# Shaping an antibody against a stress-response A/B barrel protein

The target, a stress-response A/B barrel domain-containing protein from Hyphomicrobiales: MQHMAVFNLRYAPESSEEASFIKTIEYLGTLQGVKNYKVWRQTGAQADFAFAISMEFETVADFRSYMLNEDHLNFAYDKWYPHIRNSMDINLEEMTDKEVGRP

The starting antibody Fv: VH: EVQLLESGGGLVQPGGSLRLSCAASGFSISRYTMAWVRQAPGKGLEWVSRIDKHGNDIHYADSVKGRFTISRDNSKNTLYLQMNSLRAEDTAVYYCAGRVWIAVLVGGRWVVRLVEHWGQGTLVTVSS VL: DIQMTQSPSSLSASVGDRVTITCRASQSIDDFLAWYQQKPGKAPKLLIYKASTLQTGVPSRFSGSGSGTEFSLTISGLQPDDFATYYCQQTKSEPYTFGQGTKVEIK

The predicted pose of the binder on its target:
């Protein structure tokens, strides 16, 4: 399954605080069960969020374990929430070929 | 019984060095962000330093940067503060503290709680 | 650094009184604010974290409110055990600075 968070920072674009935060969130890619971790910059016009992170989990159980993991919780409360202006979580499962009508 | 116990305080001359220790019992510091907080006699609390559970994310108050070094040995369940180039304004009781955010099941729901422990402090006196 | 300013620096009150201590941050700290109680010769004790969440084992007569730059700790129905010095601490960004303290004394 795919987990994404789209977010805005409390800092000015291209500030040293922005660059420092983007470096800091690389930590999330090292956590148990996280695969294909990526940090994204928004390029769409009039989009609501300037940044995203994405990661994958083999199972929903692996994602739930990640969400409850103490490493994740302590990073979230100490390093993530203090710097985020607003965010939205996006949790996705790929639809099957049958579900989308593929032969 | 959960306990943090600081030691290594004492009288030292300006420019001297001390190493403080904080030994934990009844729990493992390996899960905790650890910190030093100091309090000069008759004064308020001053945050000094903290170190994450892996020893990779370390921060200091400006007043101690370059002079103090926080470290931890999780295998010995102990936090340290190496204090060099001591000054009179470093005179204080030094407290060790640890905290961790945990998920707790309450009434069928997961809620996030803060667990925090403090030691009773050790006195450092910097005087000629 | 984020400066934390408490007021008043001291107050006198009687058992049963409602007291309010305020804490102001020099910039927004959202709700990353903790309140501590300290008695002479003792380590600080965490009362409230995240501005309004009561720590386990803390009496319900303690409450916290506020966000952004203005915060308060209220003790409703002051008890003899509540005569102490109280500190706020911002926990948004290092250094995690404390307020200068408020001493609550018996009248």
């Amino acid at each position: 399954m795919q987990h994404m968070a789209v977010f805005n920072l409390r800092y000015a674009p291209e500030s040293s605080e922005e660059a420092s935060f983007i470096k800091t969130i690389e930590y999330l890619g090292t956590l148990q069960g996280v695969k294909n971790y990526k940090v994204w910059r928004q390029t769409g016009a009039q989009a609501d969020f300037a940044f995203a992170i994405s990661m994958e989990f083999e199972t929903v159980a692996d994602f739930r374990s990640y969400m409850l993991n103490e490493d994740h919780l302590n990073f979230a409360y100490d390093k993530w929430y203090p710097h985020i202006r607003n965010s939205m979580d996006i949790n996705l499962e790929e639809m099957t070929d049958k579900e989308v009508g593929r032969p | 019984e959960v306990q943090l116990l600081e030691s290594g305080g004492g009288l030292v001359q300006p420019g001297g060095s001390l190493r403080l220790s904080c030994a934990a019992s009844g729990f493992s510091i390996s899960r905790y962000t650890m910190a030093w907080v100091r309090q000069a006699p008759g004064k308020g609390l001053e945050w000094v330093s903290r170190i994450d559970k892996h020893g990779n994310d370390i921060h200091y108050a400006d007043s101690v940067k370059g002079r103090f070094t926080i470290s931890r040995d999780n295998s010995k369940n102990t936090l340290y503060l190496q204090m060099n180039s001591l000054r009179a304004e470093d005179t204080a009781v030094y407290y060790c503290a640890g905290r961790v955010w945990i998920a707790v099941l309450v009434g069928g729901r997961w809620v996030v709680r803060l667990v925090e422990h403090w030691g009773q402090g050790t006195l450092v006196t910097v005087s000629s | 650094d984020i400066q934390m300013t408490q007021s008043p620096s001291s107050l006198s009150a009687s058992v049963g009184d409602r007291v309010t201590i305020t804490c102001r941050a020099s910039q927004s700290i959202d709700d990353f604010l903790a309140w501590y109680q300290q008695k002479p010769g003792k380590a600080p004790k965490l009362l409230i974290y995240k501005a309004s969440t009561l720590q386990t084992g803390v009496p319900s007569r303690f409450s916290g409110s506020g966000s952004g730059t203005e915060f308060s700790l209220t003790i409703s129905g002051l008890q003899p055990d509540d005569f102490a010095t109280y500190y706020c601490q911002q926990t948004k960004s290092e250094p995690y600075t404390f307020g200068q303290g408020t001493k609550v004394e018996i009248k």

The site is mostly helical, spanning target M67 to K79, with R10, Y81 and P82 in loops. It mixes charges with the nonpolar surfaces of L68, L73 and Y77. Antibody residues are labelled heavy or light and numbered sequentially along each chain; the rest are the target's. All structures here are models, so read every binding effect as a prediction. Each round mutates the baseline, the best design so far.

## The CDR3 loops and their neighbors

Q: What does light K92->L do?

A: It is predicted to be advantageous and becomes the baseline. The lysine rests on P82 and hydrogen-bonds to its backbone, but brings a positive charge close to R10. Leucine keeps the packing without the charge. That relief probably outweighs losing the hydrogen bond and, nearby, the salt bridge from light E94 to K79.

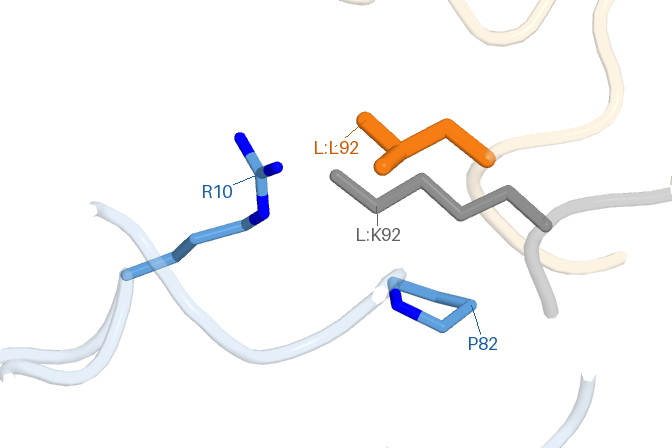
Light K92->L beside target R10 and P82, with the old side chain gray, the new one orange and target residues blue. In every panel, a dashed line is a polar contact in that particular model; the description keeps to bonds found in a majority of the models.

Q: How about heavy H54->N + V100->L + A103->F?

A: Predicted affinity rises, and all three mutations carry forward. Heavy A103 only grazes L68 and L73, whereas phenylalanine lies against both, a natural nonpolar match. Heavy L100 packs against E70 as valine does, and heavy N54 gives up a faint contact with Y27. This round cannot divide the credit.

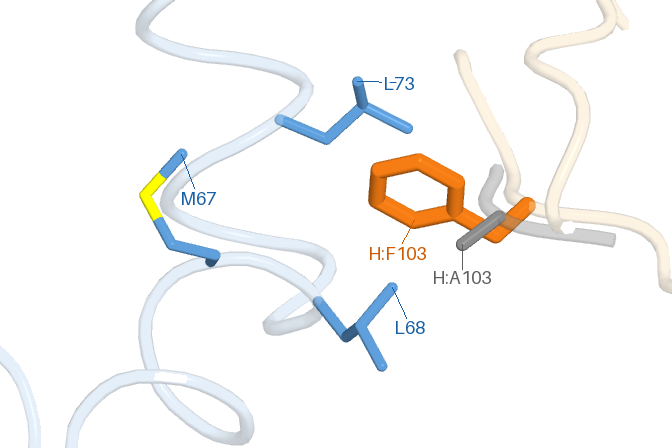
Heavy A103->F with target M67, L68 and L73.

Q: What comes of heavy I102->W + light K50->D + light L92->S?

A: The variant is expected to be a much weaker binder. In the baseline, heavy I102 brushes E70 and L73, light K50 brushes Y77, and light L92 sits on P82. The variant has no reliable modeled pose, so its contacts cannot show the cause.

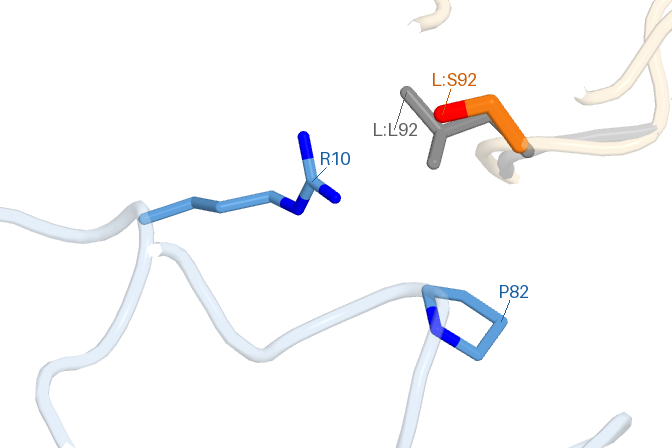
Light L92->S near target R10 and P82, with the variant overlaid on the baseline's pose.

Q: And heavy L100->V + heavy F103->A + light L92->K?

A: These reversions are predicted to be very damaging. Alanine hardly reaches L68 and L73, heavy W101 and V112 also lose L73, and lysine again sits beside R10. Heavy V100 still meets E70. Thinner nonpolar packing and renewed repulsion may both contribute.

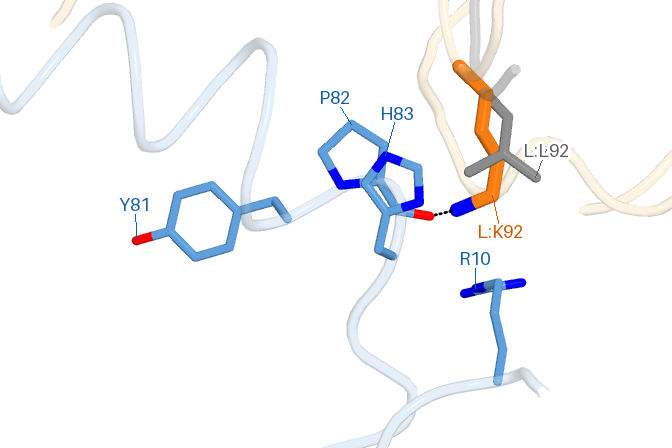
Light L92->K with target R10, Y81, P82 and H83.

## Around D78, K79 and the target's loops

Q: What happens with heavy T33->N?

A: It is predicted to be tolerated, with little change, so the baseline stays. Threonine scarcely reaches D78, while asparagine hydrogen-bonds to it. Heavy W101 loses its own bond to D78, however, suggesting an even trade.

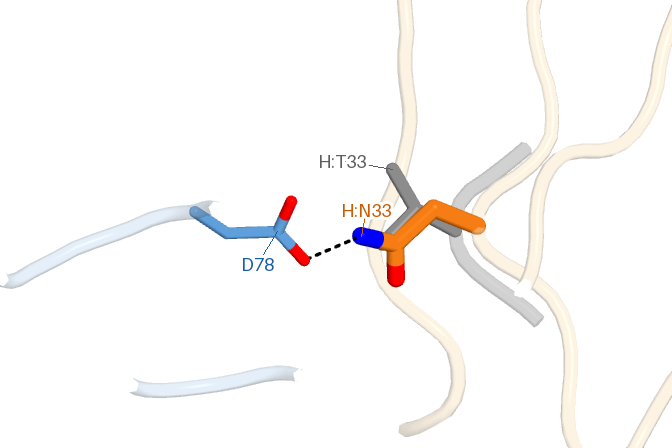
Heavy T33->N with target D78.

Q: How does heavy L100->R + light D30->T + light L92->M fare?

A: It is inferior by the score. Arginine forms a salt bridge with E70, and methionine touches R10 as well as P82, but threonine cannot keep light D30's salt bridge with R10. The new charge pair evidently does not offset the combined costs.

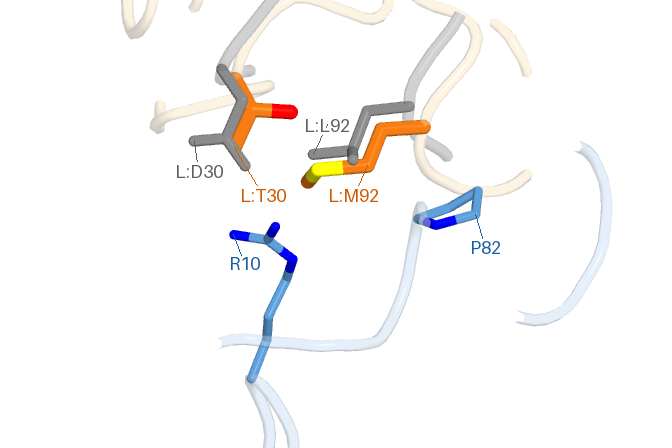
Light L92->M and D30->T with target R10 and P82.

Q: What follows from heavy D52->N + heavy K53->G + light F32->I?

A: Predicted affinity falls sharply. The salt bridges from heavy D52 to K79 and heavy K53 to D71 disappear, and isoleucine misses Y81 and P82, where light F32's ring lay. Light K50 gains a hydrogen bond to Y77, apparently too little compensation.

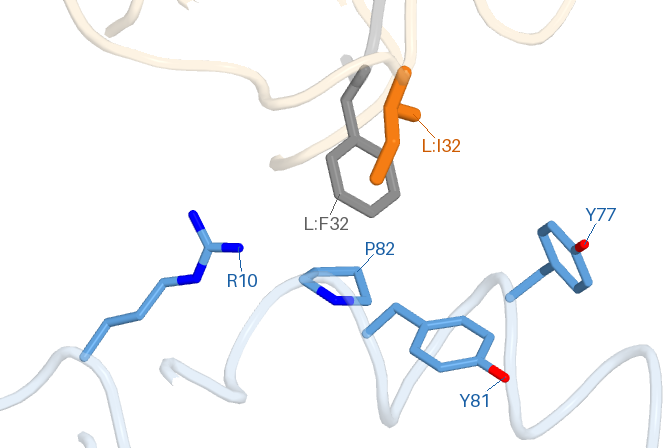
Light F32->I with target R10, Y77, Y81 and P82.

Q: What about heavy D52->N + L100->V + F103->A?

A: This is expected to hurt greatly. Neutral asparagine drops the pairing with K79, alanine keeps L68 but loses L73, and heavy W101 no longer bonds to D78. Valine stays against E70. No single loss can be assigned the blame.

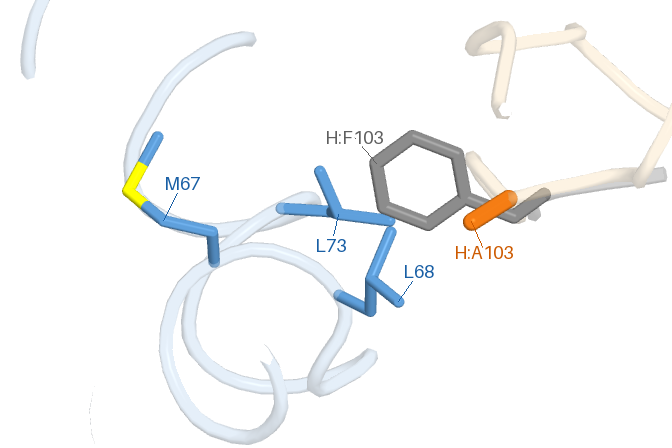
Heavy F103->A with target M67, L68 and L73.

Q: Where does heavy T33->N + heavy H59->W + light F32->H lead?

A: It is expected to be a stronger binder and becomes the baseline. Histidine shifts the ring contact from Y81 and P82 to Y77 and Y81. Light K50 now hydrogen-bonds to Y77, and light L92 reaches Y81. Heavy N33 repeats its trade at D78, and heavy 59 has no stable target contact before or after. Closer engagement of the tyrosines is a plausible but unisolated cause.

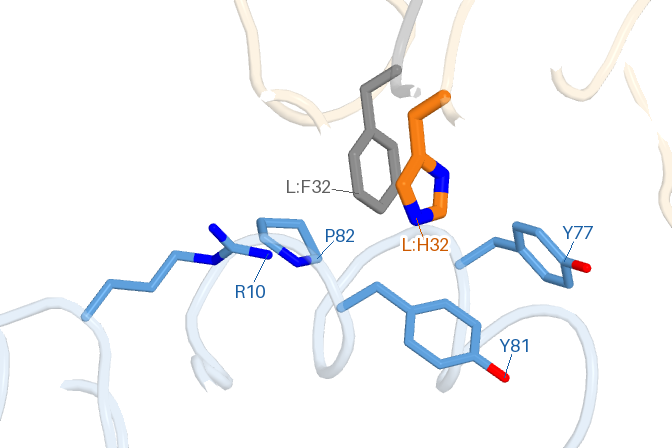
Light F32->H with target R10, Y77, Y81 and P82.

Q: What is the effect of heavy R50->F?

A: It is predicted to be highly damaging. Arginine sits near the like charge of K79, which phenylalanine only skims, so the contacts do not explain the result. Perhaps arginine supports the antibody's own loops. Unlike in the first round, removing an apparent repulsion does not pay.

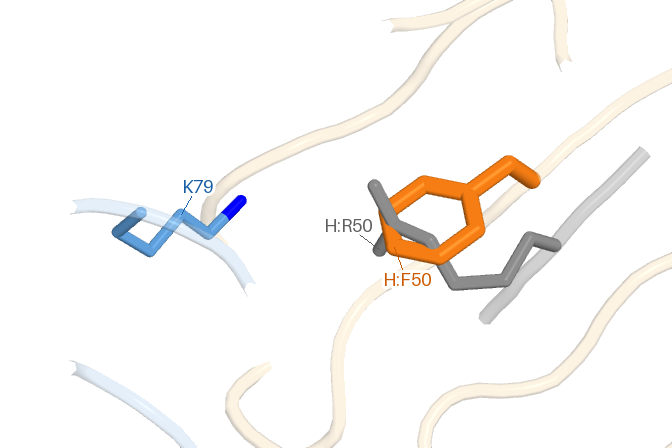
Heavy R50->F with target K79.

## The helix face and R10

Q: How does heavy W101->Y + light D30->E + light L92->F compare?

A: Predicted affinity falls. Tyrosine preserves tryptophan's packing on L73, N74 and Y77 and the backbone hydrogen bond with N74, while glutamate keeps the salt bridge to R10. The clearest difference is that light F92 lies against R10 instead of Y81 and P82, though the smaller ring at heavy 101 may also matter.

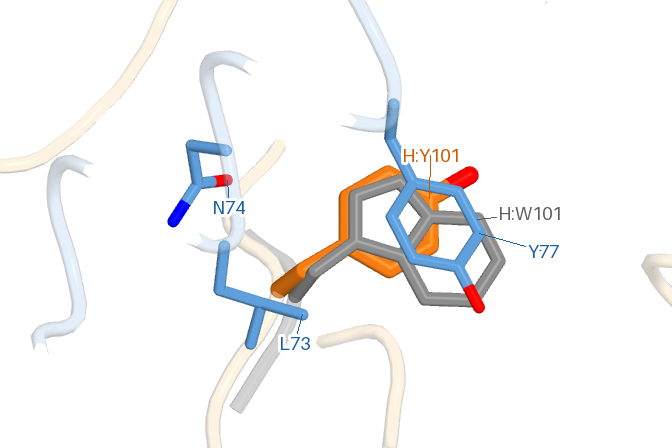
Heavy W101->Y with target L73, N74 and Y77.

Q: What does light D30->I bring?

A: It is expected to hurt. Isoleucine touches R10 but cannot pair with its charge. Light H32 also leaves Y77 and Y81, and light K50 loses its bond to Y77, although heavy W101 regains D78. The salt bridge may help seat the neighboring light-chain loops.

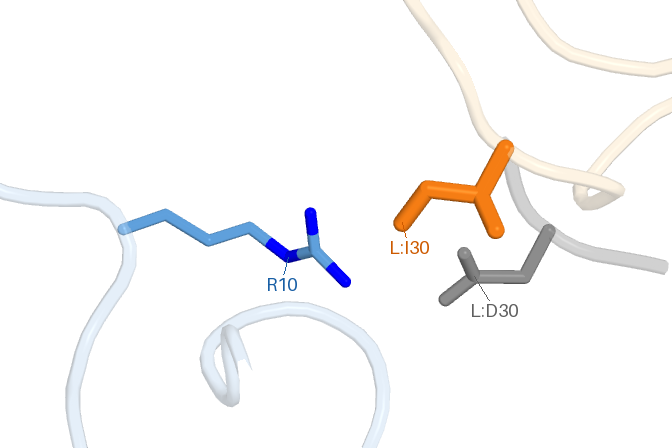
Light D30->I with target R10.

Q: And heavy I102->D + heavy V112->L + light K50->Y?

A: The variant is far inferior by the score. The mutations put an acid near E70, enlarge the residue packed against L73 and Y77, and replace the lysine bonded to Y77. Repulsion or crowding is conceivable, but the modeled pose is too uncertain to tell.

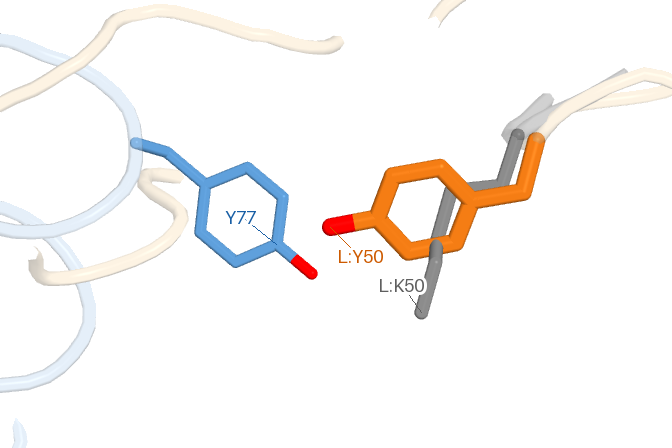
Light K50->Y near target Y77, with the variant overlaid on the baseline's pose.

Q: What results from heavy L100->R + heavy F103->A + light D30->T?

A: Predicted affinity falls steeply. Arginine both packs against E70 and pairs with its charge, yet heavy 103 and W101 lose L73, and threonine leaves R10. Every round containing heavy F103->A has fared much worse, though always alongside other mutations.

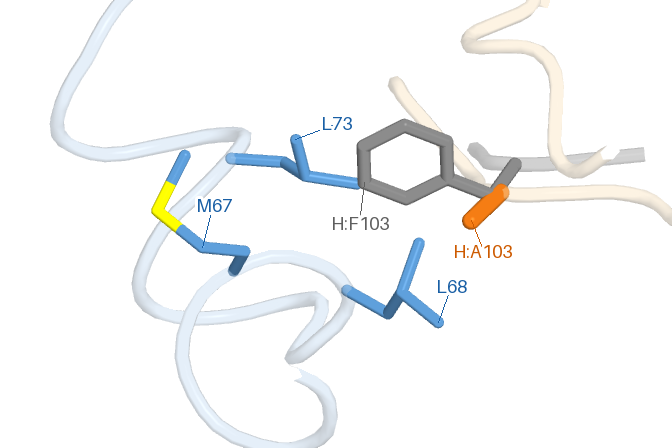
Heavy F103->A with target M67, L68 and L73.

Q: What does heavy L100->V do on its own?

A: It is expected to give a much weaker binder. Leucine packs against E70, whereas here the shorter valine only brushes E70 and N74, and heavy W101 loses its packing on N74. Since valine reaches E70 in other variants, leucine's value may also lie in shaping the loop. This mutation could account for much of the drop in the fourth and eighth rounds.

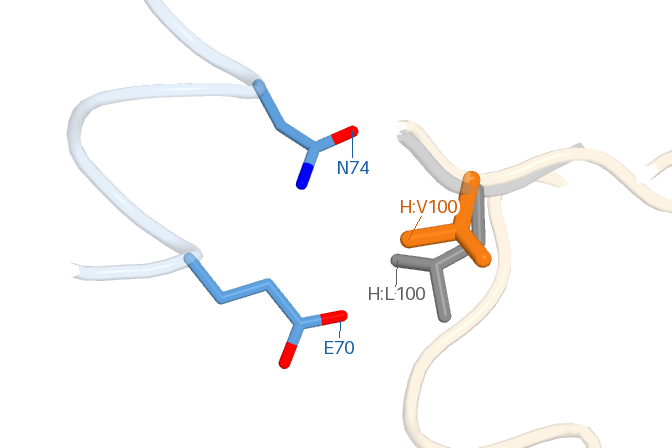
Heavy L100->V with target E70 and N74.

Q: How about heavy R31->Y + light S28->N + light K50->T?

A: The set is predicted to be damaging. Tyrosine forfeits heavy R31's salt bridge with E70, and threonine loses light K50's hydrogen bond to Y77. Light 28 merely grazes R10 either way. Heavy I102 and the heavy F103 backbone engage E70 as heavy L100 leaves it, seemingly without repaying those losses.

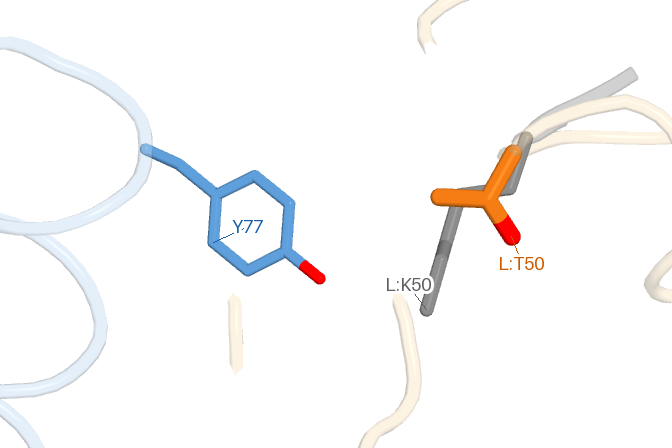
Light K50->T with target Y77.

## The whole interface

The best design comes from the ninth round. It carries heavy T33->N + H54->N + H59->W + V100->L + A103->F and light F32->H + K92->L. Its interface is confidently modeled, and it is expected to be a far stronger binder than the start.

Its sequence: VH: EVQLLESGGGLVQPGGSLRLSCAASGFSISRYNMAWVRQAPGKGLEWVSRIDKNGNDIWYADSVKGRFTISRDNSKNTLYLQMNSLRAEDTAVYYCAGRLWIFVLVGGRWVVRLVEHWGQGTLVTVSS VL: DIQMTQSPSSLSASVGDRVTITCRASQSIDDHLAWYQQKPGKAPKLLIYKASTLQTGVPSRFSGSGSGTEFSLTISGLQPDDFATYYCQQTLSEPYTFGQGTKVEIK

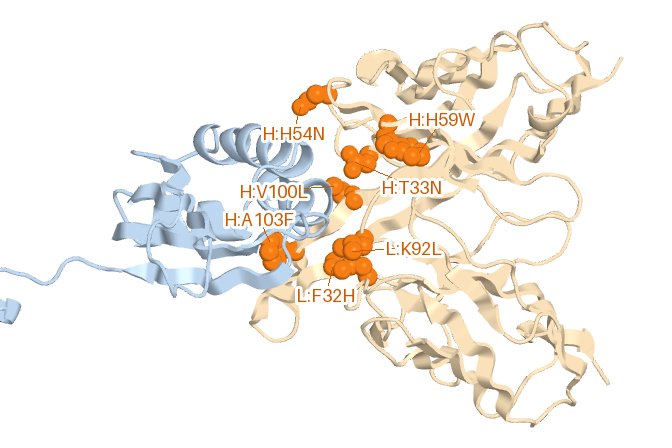
The final complex, with the target pale blue, the antibody pale orange and side chains that differ from the start as orange spheres.

The predictions favor a nonpolar heavy CDR3 along the helix: leucine at heavy 100 against E70, aromatic heavy W101, F103 and W110 covering L68, L73, N74 and Y77, and compact heavy V112 beside them. On the light chain, they favor an uncharged leucine at 92 on Y81 and P82, a ring at 32 against the tyrosines, and K50 bonded to Y77.

Around this core, the favored design pairs opposite charges: light D30 with R10, heavy R31 with E70, heavy K53 with D71, and heavy D52 and D57 with K79.

Single mutations argue most directly against lysine at light 92, isoleucine in place of the acid at light 30, valine at heavy 100, and phenylalanine in place of heavy R50. The other preferences rest on combined mutations or modeled contacts alone and are less certain.